Substitutions in an antibody against a polymer-forming cytoskeletal protein

The target was a polymer-forming cytoskeletal protein from a Phycisphaerae bacterium, possibly just one domain of it.

Target (residues written without a prefix): MKEVRDNINGDQVISEPYELWGKITGDVRVIEGAKFYMRGAIYGDLLVEFGGRVHIYGHVSGNLHVFRGAKVINSGVISGNATNDGGRLYIDRDGQVLGKVKTDKKGETTFEPKDEIPDEYK

Starting Fv (H: for heavy, L: for light, each chain numbered sequentially): VH: EVKLQESGAELVKPGASVKLSCKASGYTFTSYNMDWVKQRPGQGLEWIGNINPSSGNTNYNEKFKNKATLTVDTSSSTAYMQLSSLTSDDSAVYYCARLGESEENRPVFTYAFWGQGTSVTVSS VL: DIVMTQSQKFMSTSVGDRVSITCKASQNVFQFLSWYQQKPGKSPKPLIYWVSYRHTGVPDRFTGSRSGTDFTLTISNVQSEDLADYFCEQHGSFLPTFGAGTKLELK

Predicted complex (target, then binder):
Amino acid sequence: MKEVRDNINGDQVISEPYELWGKITGDVRVIEGAKFYMRGAIYGDLLVEFGGRVHIYGHVSGNLHVFRGAKVINSGVISGNATNDGGRLYIDRDGQVLGKVKTDKKGETTFEPKDEIPDEYK
Amino acid sequence: EVKLQESGAELVKPGASVKLSCKASGYTFTSYNMDWVKQRPGQGLEWIGNINPSSGNTNYNEKFKNKATLTVDTSSSTAYMQLSSLTSDDSAVYYCARLGESEENRPVFTYAFWGQGTSVTVSS
Amino acid sequence: DIVMTQSQKFMSTSVGDRVSITCKASQNVFQFLSWYQQKPGKSPKPLIYWVSYRHTGVPDRFTGSRSGTDFTLTISNVQSEDLADYFCEQHGSFLPTFGAGTKLELK
């Protein structure tokens, strides 16, 4: 498992098992072969493409985009919108999306039972 | 027990350089960045930058990139900060600091471990 | 840069009182705000992270809250050992920035 504690400038593509503790300034694409544990911060958008798997614990300042064949668990904070275009998105009891949550193209979006996103962020 | 031991106070002349040290113990030195922070009386703390001891990679506050140079010596678990072309504005207490551990799967971007601080006085 | 403003430089209080120290961010920093305590001649000590979570060992009389870009550290039942400088820090962007501090003094 690659563990990254650096602060990184520029867009990144993650294609392998990867654990971020540091910060990325840029957009991040997670593709097939990746299992991404996002414990740090992304100052940009997070795009999870076919075969990508992500567990978000930290902060995504931009938007989250989940595509067909992707699986995402949000336990952290998405400051922008979360758009699920055909993938699987699970927002657990600790997870927050401060923008809108939108599901298209037969995506499956689940909120952990009895904990809902506050009305102000729906 | 995590401990950060900084070098002693410095009295220096304008235009000179000074190199401050921060010796770390109680944790794996190469597993955490070392951050440096400036504190002047009556003013807020200012983040100077950090260094990854494993890679040598640095990040600087733009304000300090022509003032401070961060290095490490991994064999002695020691981080260094050199301040160049000193002026009275550089008179301050300088801290090395390290981020705390994650708690309950929540990332903690708060400095939990601090050195004692090194006072730098620039006088003519 | 995101400017963190603590408009009150000093606050006078008495043991047992409730005091609130404020911090205003120039931009949205979301939940990514910490509070520190610093006693004279000492290094800063973390108190609060993610707006309202107490660091290990911090008494529950310290609480934090947020309204938009306005953040508040509240100390209930002030004790003499709480006399210190208090400052906020944001990490909602790449460059962390700090408030200038509020000194808590006894009357």

All structures and binding changes here were predicted by computation, and none was confirmed by measurement.

Round 1. H:Ser31Tyr in CDR-H1 was combined with H:Phe109Ser in CDR-H3. The backbone of H:Ser31 had hydrogen-bonded to Arg5, and H:Phe109 had rested against Gly40. Predicted target engagement fell far below that of the parent, here the starting design, which was kept. The variant had no reliable docked structure. A glycine leaves a flat patch that a ring can cover and a serine cannot, but the bulky new tyrosine could equally have been responsible.

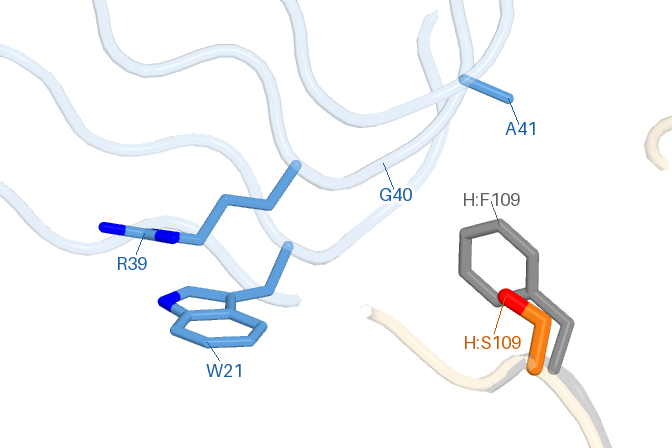
H:Phe109Ser, overlaid on the parent's pose near Trp21, Arg39, Gly40 and Ala41, with the old side chain gray, the new one orange and target residues blue. In every panel, a dashed line is a polar contact in that particular model; the text follows the consensus of the predictions, so the two can differ.

Round 2. H:Asn105Ser in CDR-H3 came with L:Gly92Asp in CDR-L3. The asparagine had packed against Tyr57, while the glycine had only grazed Tyr43 and His59. The variant behaved in the model as a severely compromised binder and was dropped. Its position on the target was uncertain. Shortening the asparagine may have cost the Tyr57 contact, or a carboxylate may have fitted poorly in the glycine's place; the pair could not be separated.

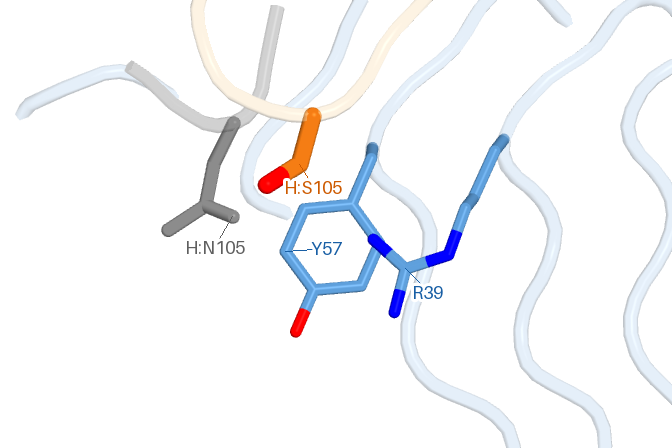
H:Asn105Ser, shown with target Arg39 and Tyr57.

Round 3. Consider H:Asn33Phe, at a CDR-H1 position that had hydrogen-bonded to the backbone of Arg5. It was predicted to worsen binding greatly, so the parent stayed. No trustworthy pose emerged. Phenylalanine cannot replace an amide's hydrogen bonds, and its ring was probably too large and nonpolar for the loop running from Arg5 to Asn7.

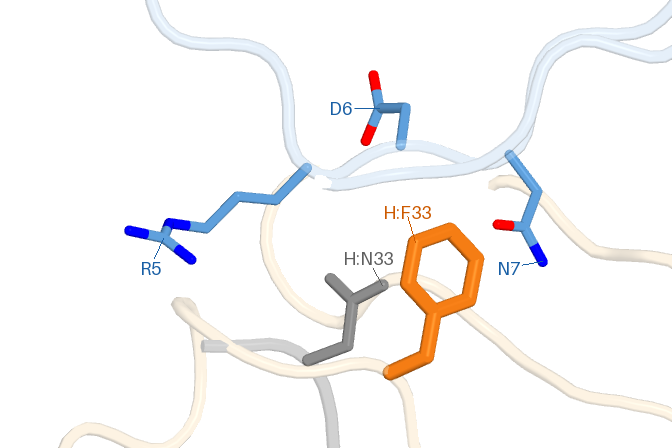
H:Asn33Phe beside target Arg5, Asp6 and Asn7.

Round 4. L:Ser93Lys changed a CDR-L3 residue whose backbone had hydrogen-bonded to Tyr43. Its computed binding was judged about equivalent to the parent's, and it was not adopted. The lysine only brushed Tyr43, while neighboring L:Phe94 gained packing against Lys23. Either the new contact offset the lost bond, or that bond had contributed little.

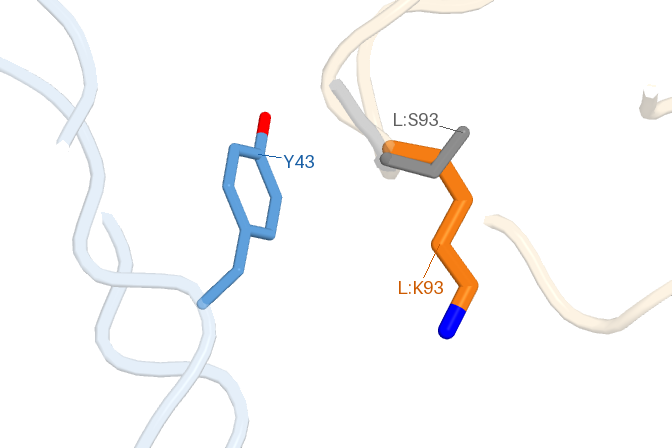
L:Ser93Lys next to target Tyr43.

Round 5. L:Phe30Tyr added a hydroxyl to a CDR-L1 ring that had lain against His59, Ser79 and Leu98. The predicted effect on engagement was negligible, and the parent was retained. Tyrosine packed against the same residues, suggesting that the ring did the work and the hydroxyl was merely tolerated.

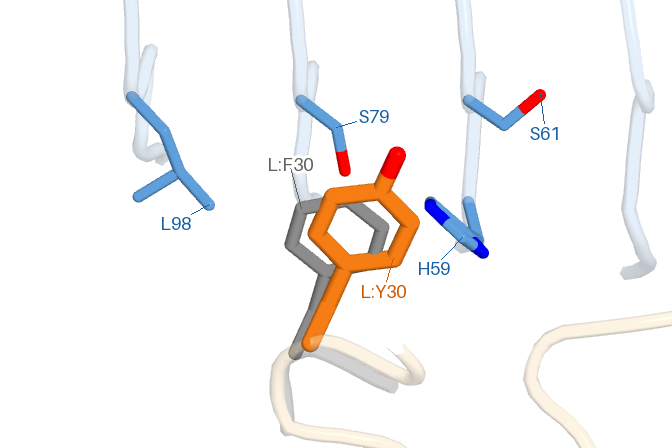
L:Phe30Tyr among target His59, Ser61, Ser79 and Leu98.

Round 6. L:Phe32Tyr made the same chemical change farther along CDR-L1, where the phenylalanine had contacted His59 and Val77. The variant was modelled as an improved binder and became the parent. Tyrosine kept His59 but no longer packed on Val77, and H:Pro107 gained contact with Gly40. The hydroxyl had no evident hydrogen-bond partner on the target, so the benefit may have come indirectly, from CDR-H3 settling differently.

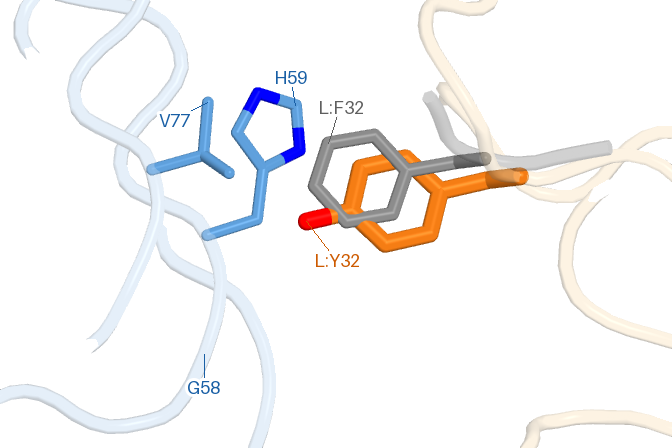
L:Phe32Tyr with target Gly58, His59 and Val77.

Round 7. Next came L:Phe94Leu, at a CDR-L3 ring that had packed against Asn7 and Tyr43. It was expected to weaken binding drastically and was discarded. The complex could not be modelled with confidence. Leucine is hydrophobic too, but it is shorter and branched, so reach and a flat aromatic face probably mattered beside Tyr43.

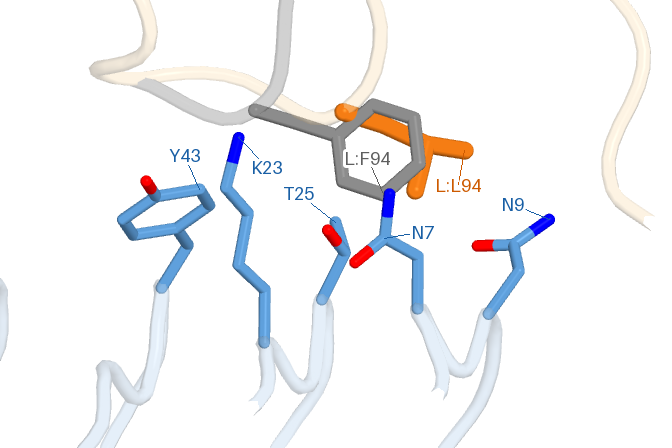
L:Phe94Leu near target Asn7, Asn9, Lys23, Thr25 and Tyr43.

Round 8. H:Val108Thr in CDR-H3 was paired with L:Tyr32Leu. The valine had made no consistent target contact, and the tyrosine had packed against His59. Predicted binding was judged better than the parent's, and both substitutions were carried forward. The threonine also lacked a steady contact, the leucine still met His59, and H:Arg106 gained packing on Gly58. Position L:32 evidently did not need a ring. A rearranged CDR-H3 might explain the gain, but neither substitution could be credited alone.

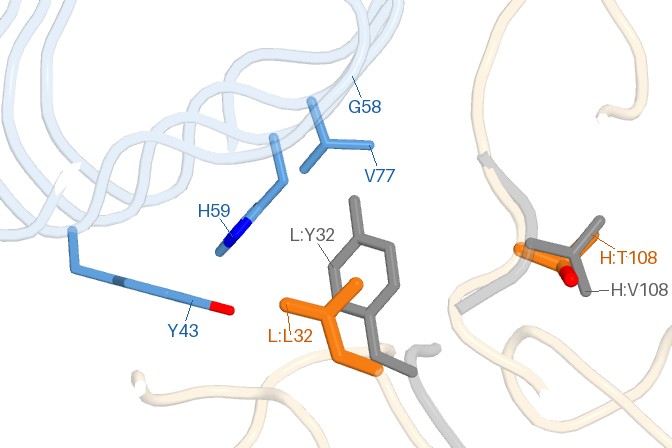
L:Tyr32Leu and H:Val108Thr, shown with target Tyr43, Gly58, His59 and Val77.

Round 9. L:Gln31Pro replaced a CDR-L1 glutamine that had packed against Val77. Predicted engagement rose far above the parent's, making this the new parent. Proline contacted both His59 and Val77, L:Phe30 picked up Val77 and Gln96, and H:Asn59 formed a hydrogen bond to Asn9. Meanwhile, H:Ser31 and H:Asn33 lost their hydrogen bonds to Arg5, and H:Asn57 lost its bond to Asp6. Proline restricts the backbone and offers a compact nonpolar surface, so it plausibly held CDR-L1 in a shape suited to the Val77 patch. The distant changes suggested that the whole Fv had shifted its seat.

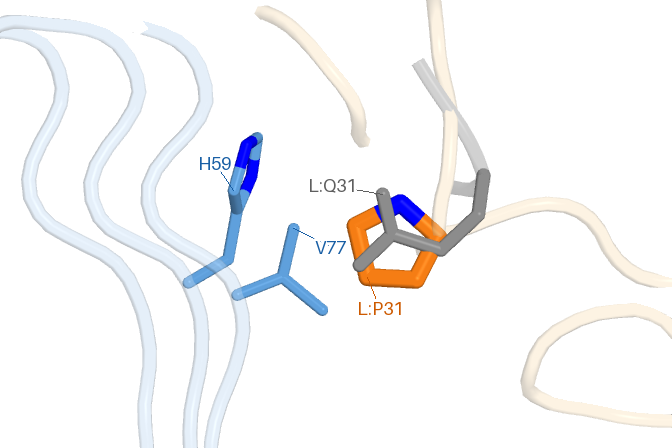
L:Gln31Pro against target His59 and Val77.

Round 10. L:Phe30Leu was combined with L:Gly92Asn. The phenylalanine had by now been lying across Val77, Gln96 and Leu98, and the glycine had lightly touched Tyr43 and His59. The variant behaved as a much poorer binder in the prediction and was set aside. Leucine kept only Leu98 of those partners, though its backbone hydrogen-bonded to His59. Asparagine packed against His59 and hydrogen-bonded to it, while L:Ser93 lost its backbone bond to Tyr43. The new bonds apparently could not make up for reduced ring packing, crowding in CDR-L3, or both.

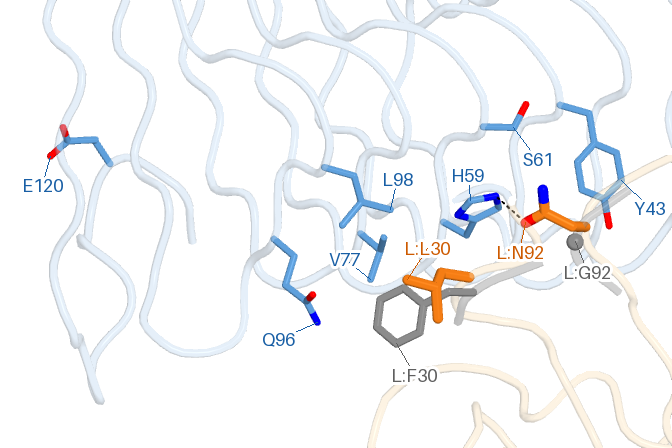
L:Phe30Leu and L:Gly92Asn with target Tyr43, His59, Val77, Gln96 and Leu98.

Round 11. Take L:Gly92Ile on its own, at the same glycine that had skimmed Tyr43 and His59. It was predicted to worsen binding sharply, and the parent stood. Isoleucine did pack against His59, so the contacts alone did not explain the drop. Glycine may have allowed a close approach or a backbone conformation that a residue with a side chain could not, which would also fit the aspartate and asparagine variants.

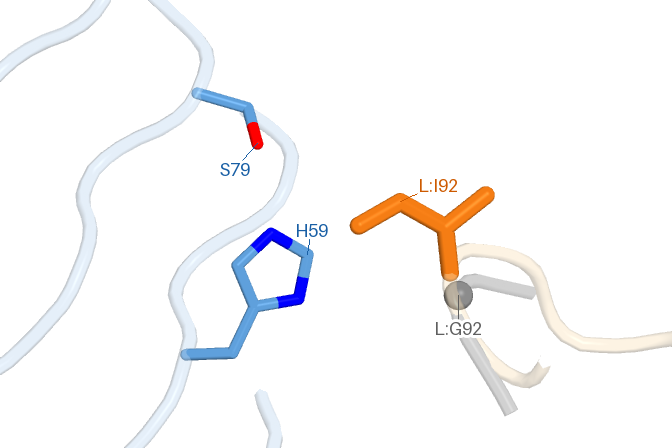
L:Gly92Ile beside target His59 and Ser79.

Round 12. H:Asn59Phe in CDR-H2 came with L:Gly92Leu. The asparagine had hydrogen-bonded to Asn9, and the glycine had sat at the edge of Tyr43 and His59. Computed binding was judged far worse than the parent's, and neither substitution was kept. Phenylalanine traded the hydrogen bond for packing on Asn9, leucine leaned on His59, and the L:Ser93 bond to Tyr43 disappeared. Given the isoleucine result, replacing the glycine could have been enough, leaving the cost of H:Asn59Phe unknown.

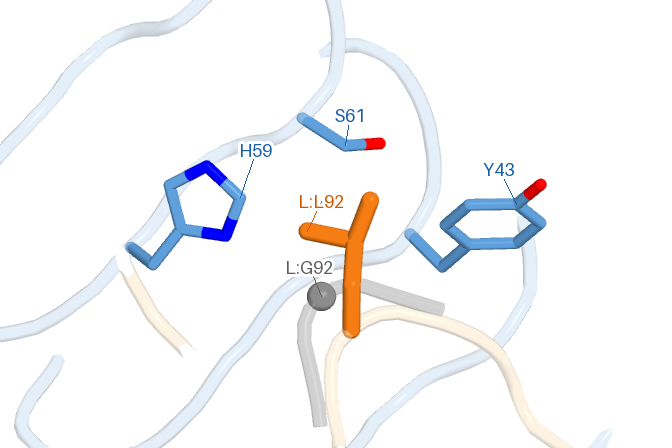
L:Gly92Leu near target Tyr43, His59 and Ser61.

Round 13. L:Asn28Ser shortened a CDR-L1 residue that had made only glancing contact with Ser79 and Leu98. Predicted engagement was comparable to that of the parent, which was kept. Serine had no persistent target contact, consistent with a rim position that contributed little.

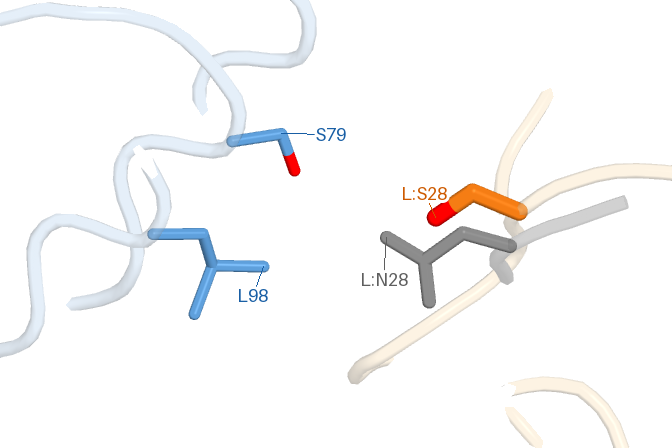
L:Asn28Ser with target Ser79 and Leu98.

Round 14. L:Phe30Tyr was tried again, now with the ring positioned over Val77, Gln96 and Leu98. The variant was modelled as a binder equivalent to the parent and was not taken forward. Tyrosine preserved the packing and added a hydrogen bond to Gln96. That bond may only have repaid the cost of removing water from the two polar groups.

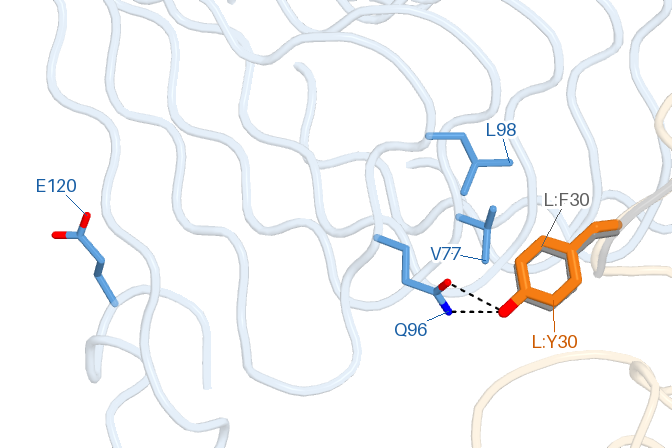
L:Phe30Tyr among target Val77, Gln96, Leu98 and Glu120.

The best design overall came from round 9 and differed from the start by H:Val108Thr, L:Gln31Pro and L:Phe32Leu. It was predicted to bind far better than the starting Fv, with a confidently modelled interface.

Final Fv: VH: EVKLQESGAELVKPGASVKLSCKASGYTFTSYNMDWVKQRPGQGLEWIGNINPSSGNTNYNEKFKNKATLTVDTSSSTAYMQLSSLTSDDSAVYYCARLGESEENRPTFTYAFWGQGTSVTVSS VL: DIVMTQSQKFMSTSVGDRVSITCKASQNVFPLLSWYQQKPGKSPKPLIYWVSYRHTGVPDRFTGSRSGTDFTLTISNVQSEDLADYFCEQHGSFLPTFGAGTKLELK

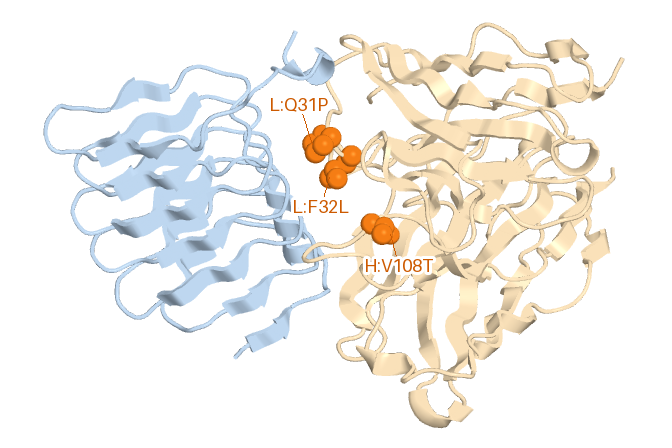
The final complex, with the target pale blue, the binder pale orange and side chains that differ from the start as orange spheres.

For this target, the predictions favored close nonpolar packing from CDR-L1: a Phe or Tyr ring at L:30 across Val77, Gln96 and Leu98, proline at L:31 against His59 and Val77, and a hydrophobic residue at L:32 on His59, where leucine sufficed. In CDR-L3 they favored glycine at L:92 and phenylalanine at L:94 against Tyr43, whereas L:93, like L:28, tolerated the substitution tried.

On the heavy chain, the final model placed small polar amides against the Asp6 to Asn9 stretch, with H:Asn33 and H:Asn52 bonding to Asp6 and H:Asn59 to Asn9. CDR-H3 covered Trp21, Arg39, Gly40 and Tyr57 through H:Ser102, H:Asn105, H:Arg106, H:Pro107 and H:Phe109, although none of these was varied alone. The predictions argued against a bulky ring at H:33, trading the L:94 ring for leucine, or adding a side chain at L:92, even one that made new contacts with His59.